# Designing a minibinder for an alphaproteobacterial acetyltransferase

The target is an acetyltransferase of the isoleucine patch superfamily, from Alphaproteobacteria.

Target sequence: MSTTTTSPAAAPLAEAPERKAAGGARARRHRPHRKGPLRRLVMHLRNGIVWSRCWVYRRILRMDLHPSVRFSLKTRLDFTNPRGVHIGADTYLAFGAVVLSHDMSRLIHCDTRIGRNCFVGANAIVMPGVTIGDQVIVGSGAVVTADVPSHSIVAGNPAKVVKSGIRTRAFGILLDEYEQAVAAAAAERGAA

Starting binder: EEEEELDLEEADYYFENFPPEQKARIFEEAYGRPFKPSDGMDQYYLFEALLEYLRRLREAYARR

All structures and outcomes here come from computation, and none has been measured in an experiment.

## Candidate 1

What does E3->Y + D12->H + Y13->D do to the starting binder? The result is predicted to bind far worse, so the start remains the parent sequence. Binder positions 3 and 12 lose salt bridges to target R40 and R46, respectively, although H12 still hydrogen-bonds to target Y92. Binder D13 pairs with target R39 and R46, replacing the tyrosine's packing against R46. The new charge pairs apparently cannot cover the losses.

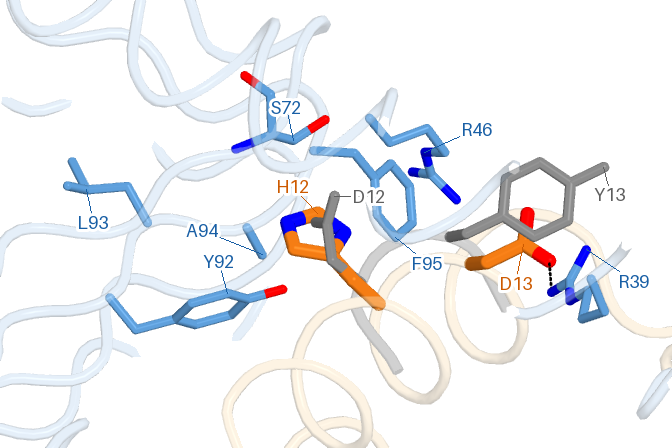
D12->H + Y13->D, with old side chains gray, new ones orange and target residues, including R39, R46 and Y92, blue. These views use one predicted model apiece and draw its polar contacts as dashes; only those that persist from model to model count as bonds in the text.

## Candidate 2

How does E3->L + E10->Q + M41->Y fare? Predicted binding is far worse, and the binder cannot be placed reliably. The substitutions remove the acids that pair with target R40 and R39, and put a bulky ring where methionine meets target I153. Either lost attraction or crowding could be responsible.

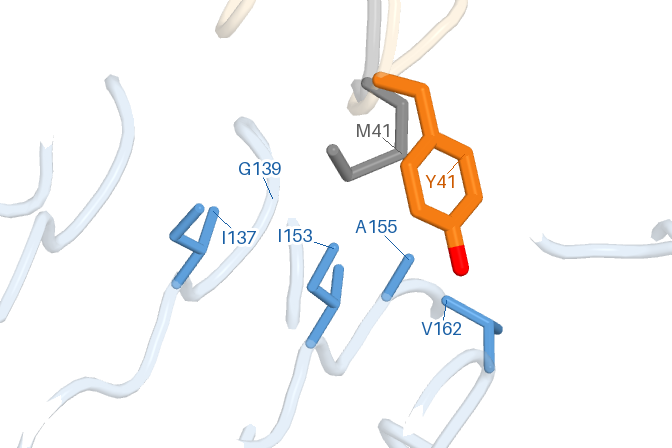
M41->Y laid onto the parent's pose, near target I137, I153 and A155.

## Candidate 3

What happens with E9->M alone? This candidate is predicted to bind better and becomes the parent sequence. Binder E9 forms a salt bridge with target R46 and rests against N47 and V50. Methionine keeps that packing, adds target R70 and holds R46 through a backbone hydrogen bond. The site seems to favor a flexible nonpolar chain over a charge.

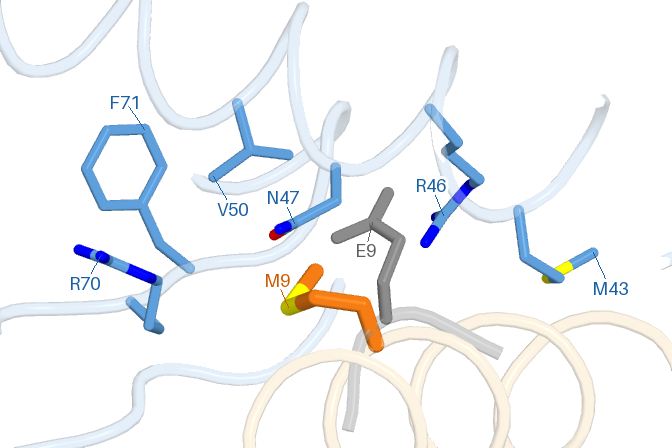
E9->M among target R46, N47, V50 and R70.

## Candidate 4

Does L6->W + E10->K + Y44->M help? No, it is predicted to bind far worse, with no dependable pose. In the parent, binder Y44 lies against target F119, I137 and L174 and hydrogen-bonds to the backbone of G172 and L174. Methionine has neither the ring nor the hydroxyl for this. The charge reversal beside target R39 and the tryptophan near target H44 may also contribute.

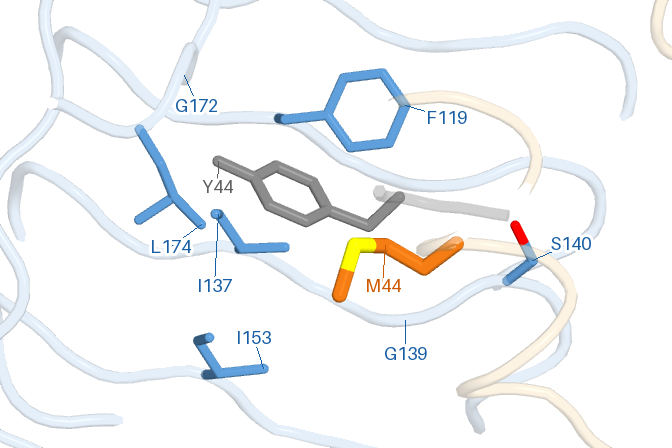
Y44->M beside target F119, I137, G172 and L174.

## Candidate 5

Where does Q22->A + E48->K + L51->Y lead? It gives a design predicted to bind better, and all three substitutions carry forward. Binder position 48 gives up a salt bridge to target R19 and a hydrogen bond to the L174 backbone, while its lysine lies along I173 and L174. Binder Y51 keeps leucine's contact with target I173, and position 22 has no lasting partner. Better coverage of this nonpolar patch is plausible, but no single substitution can take the credit.

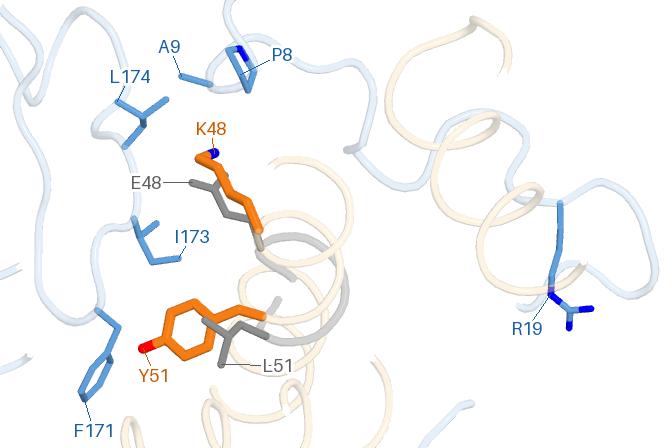
E48->K + L51->Y near target R19, I173 and L174.

## Candidate 6

Is L6->Q + E29->H + R56->Y an improvement? It is predicted to bind worse. Binder position 6 loses its packing against target N47, position 29 grazes target R28 instead of K20, and position 56 stays unengaged. The leucine is the most visible loss, though the contacts do not establish the cause.

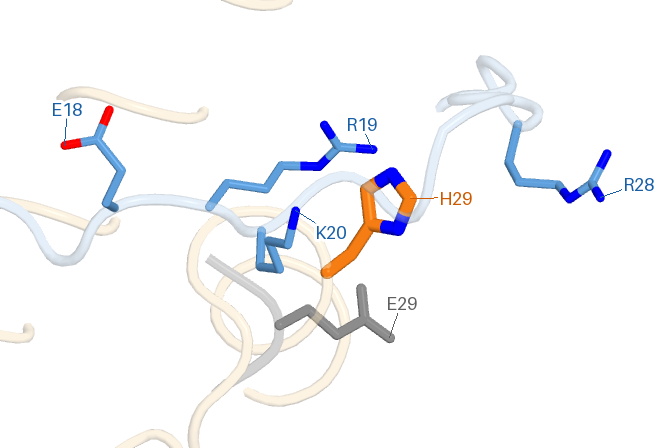
E29->H near target K20 and R28.

## Candidate 7

What follows from Y13->N + F47->N + A60->L? The binder is predicted to bind far worse and adopts a different pose. Its Y13 no longer covers target M43 and R46, and N47 keeps none of phenylalanine's contacts with target Y92, F119 and I173. Small polar side chains probably cannot fill the space these rings leave. Binder L60 reaches target I153 in the new arrangement.

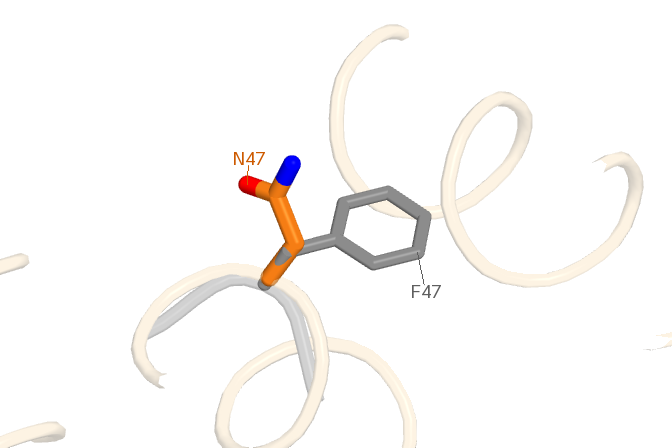
F47->N, with the old binder laid onto the new pose and no target residue close enough to draw.

## Candidate 8

How about G40->H + Y51->Q + Y61->H? Modelled binding is far worse, and no trustworthy pose emerges. Binder G40 makes a backbone-to-backbone hydrogen bond with target S140, a close approach that a side chain could obstruct. The ring against target I173 also goes, whereas binder Y61 has no steady contact to lose.

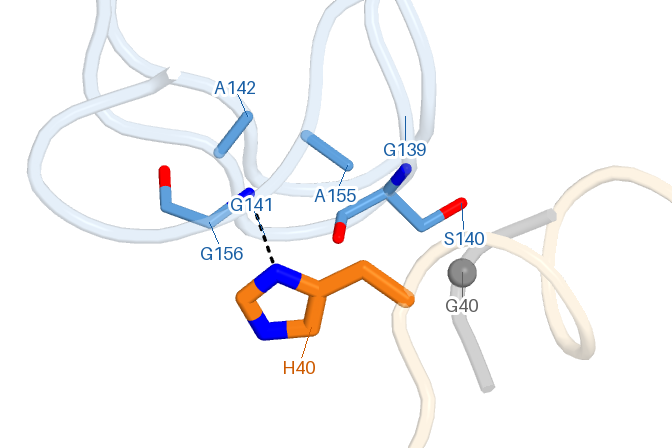
G40->H beside target G139, S140 and G141.

## Candidate 9

What comes of E1->G + D39->N + M41->I? The combination is predicted to bind better and becomes the parent sequence. Binder I41 keeps methionine's contact with target I153 and adds A155, suggesting that a compact branched chain suits this nonpolar surface. The two loop substitutions make no steady contacts, but their share cannot be separated out.

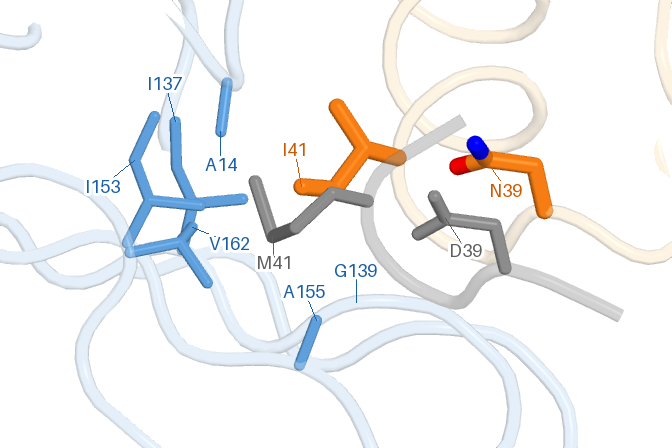
M41->I + D39->N, with target I137, I153 and A155.

## Candidate 10

Does A22->F + E28->A + Y45->I move things forward? It is predicted to bind far worse. The pose shifts, binder position 45 moves from target L174 to A183, and binder F22 meets target L13; position 28 remains free. Binder E10 and D12 lose their salt bridges to target K35 and R46, so the cost may lie in the wider rearrangement.

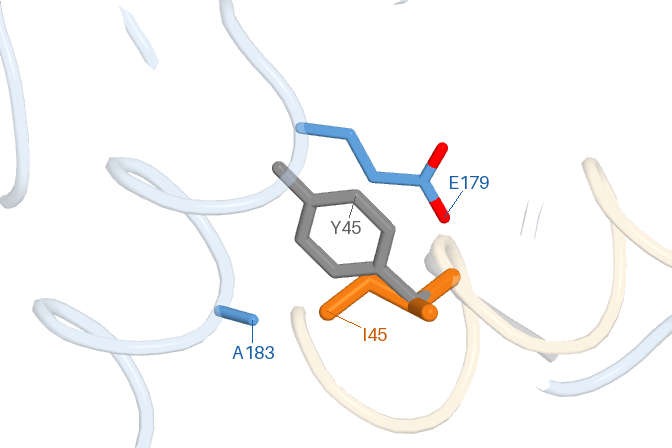
Y45->I near target E179 and A183, with the old binder laid onto the new pose.

## Candidate 11

What is the effect of L6->E + L8->V + Y45->L? The candidate is predicted to bind about as well as the parent sequence, which stays. In a shifted pose, binder E6 only brushes target H44 and N47, V8 loses target R70, and L45 trades target L174 for A183. New packing by binder E5 against target R70 and F171 may compensate.

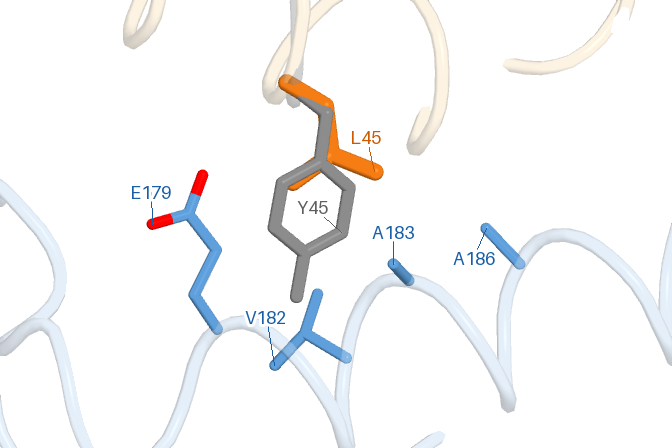
Y45->L near target V182 and A183, with the old binder laid onto the new pose.

## Candidate 12

Would L8->V + R33->L + R56->A make a difference? Predicted binding is about the same, so the parent is retained. Although the pose shifts, binder V8 keeps target R70, Y92 and F171, and position 33 still has no partner. Removing binder R56 ends a like-charge encounter with target R19, without evident net benefit.

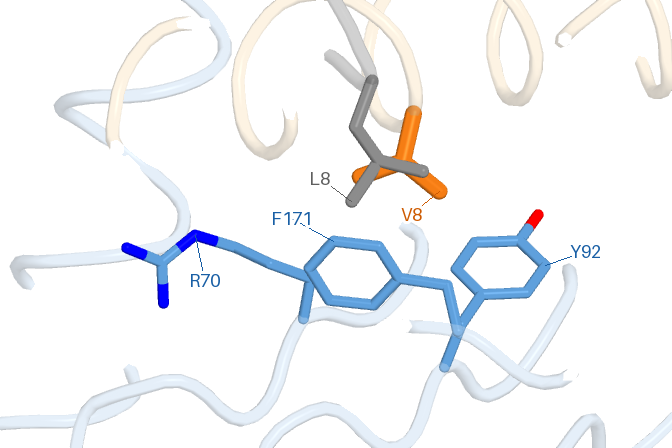
L8->V against target R70, Y92 and F171.

## Candidate 13

How does L8->V + Y45->L + L57->E compare? It is predicted to bind much like the parent and is not adopted. Binder E57 gains a salt bridge to target R39 and packing against K35. Meanwhile the pose shifts, and binder positions 8, 12 and 45 let go of target R70, R46 and L174, respectively. Gains and losses may cancel.

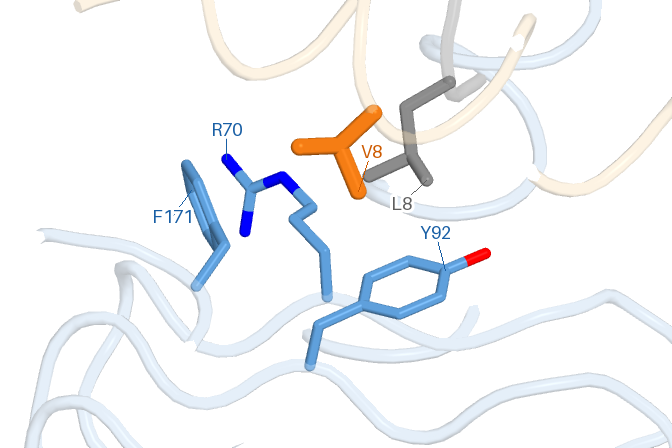
L8->V with target R70, Y92 and F171 nearby.

## Candidate 14

What does E10->Y + G40->R + R64->M bring? This design is predicted to bind far worse, and its placement is uncertain. Binder position 10 loses the charge that pairs with target K35, and a large side chain again replaces the glycine beside target S140. Both are likelier causes than position 64, which has no steady contact in the parent.

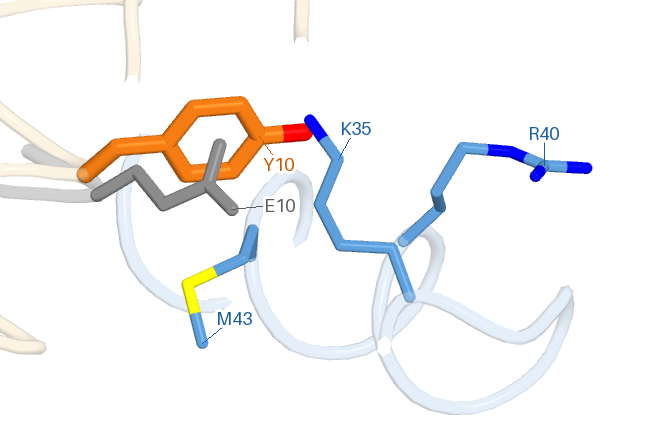
E10->Y laid onto the parent's pose, near target K35, R40 and M43.

## Candidate 15

What does L8->V do by itself? Predicted binding is essentially unchanged, and leucine stays. Valine touches the same target residues, R70, Y92 and F171, so the shorter nonpolar chain appears sufficient.

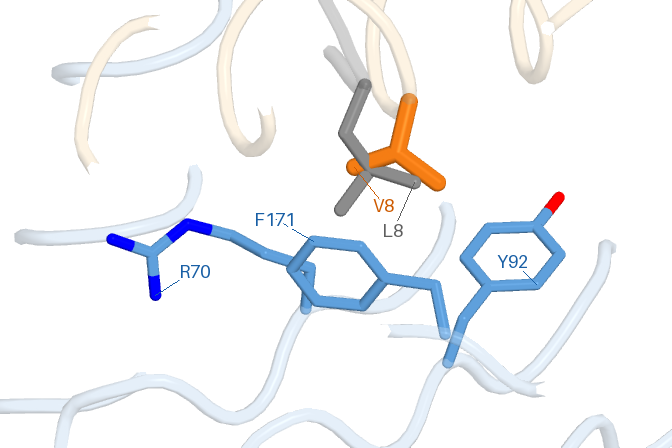
L8->V beside target R70, Y92 and F171.

## Candidate 16

How does the binder respond to L6->D + A22->P + Y53->A? It is predicted to bind worse, in a shifted pose. Binder D6 replaces packing against target H44 and N47 with a hydrogen bond to N47, and A53 loses the tyrosine's contacts with target R31 and P32. Proline makes no contact but could disturb the binder's second helix.

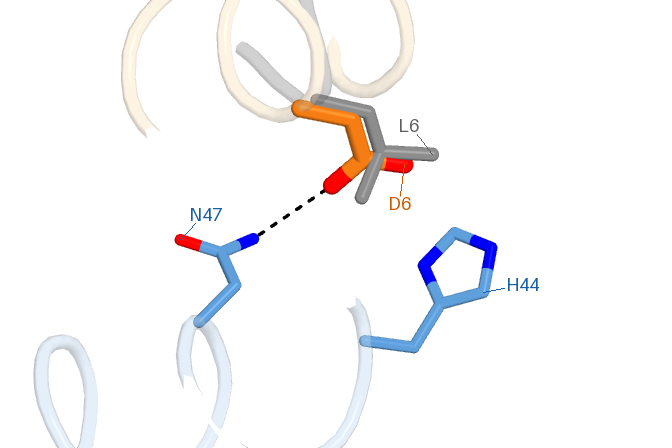
L6->D next to target H44 and N47.

## Candidate 17

Does Y14->F + A22->D + L54->Y change the picture? It is predicted to bind about equally well, leaving the parent in place. Binder positions 14 and 54 turn from target P32 to R39, the latter only lightly, while D22 makes no contact. Binder E10 switches its salt bridge from target K35 to R39, in what looks like an even exchange.

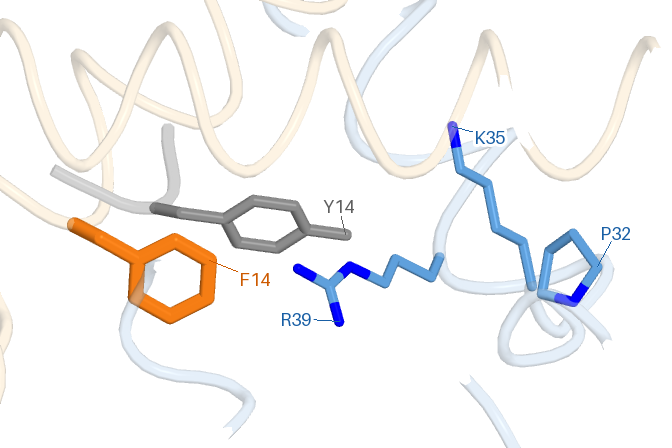
Y14->F among target P32, K35 and R39.

## What this target wants

The best design carries E1->G + E9->M + Q22->A + D39->N + M41->I + E48->K + L51->Y and is predicted to bind far better than the start, with a confidently modelled interface.

Final binder: GEEEELDLMEADYYFENFPPEAKARIFEEAYGRPFKPSNGIDQYYLFKALYEYLRRLREAYARR

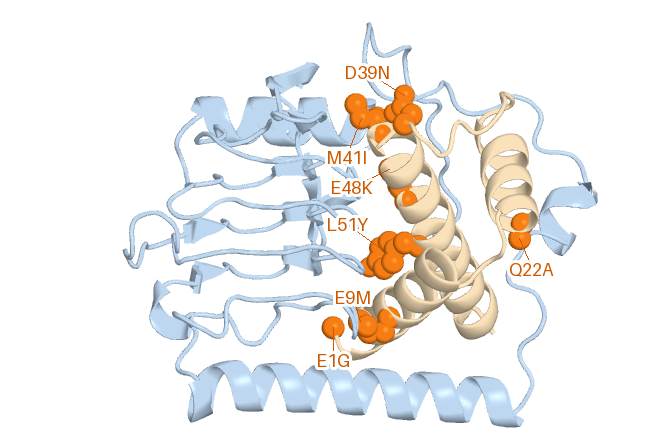
The final complex, with the target pale blue, the binder pale orange and side chains that differ from the start as orange spheres.

On the binder's first helix, the predictions favor methionine at 9 against target N47 and V50, the only gain traced to a single substitution. Leucine or valine serves at 8. The best design also keeps acids at 10, 12 and 16 facing target K35, R46 and K74, with rings at 13 against target M43 and R46 and at 15 against target F95.

On the third helix, they favor glycine at 40 beside target S140, isoleucine at 41 against target I153 and A155, and aromatic Y44 and F47 around target F119, with Y44 also hydrogen-bonding to the target backbone. Binder K48 and Y51 cover target I173, and binder Y53 meets target R31 and P32.

The predictions argue against adding bulk at binder position 40, removing the acid at 10 or 12, or stripping the rings from 13, 44, 47 or 53, though each warning rests on substitutions made in combination. An added salt bridge is no guarantee of better predicted binding, especially when it comes with a loss of packing.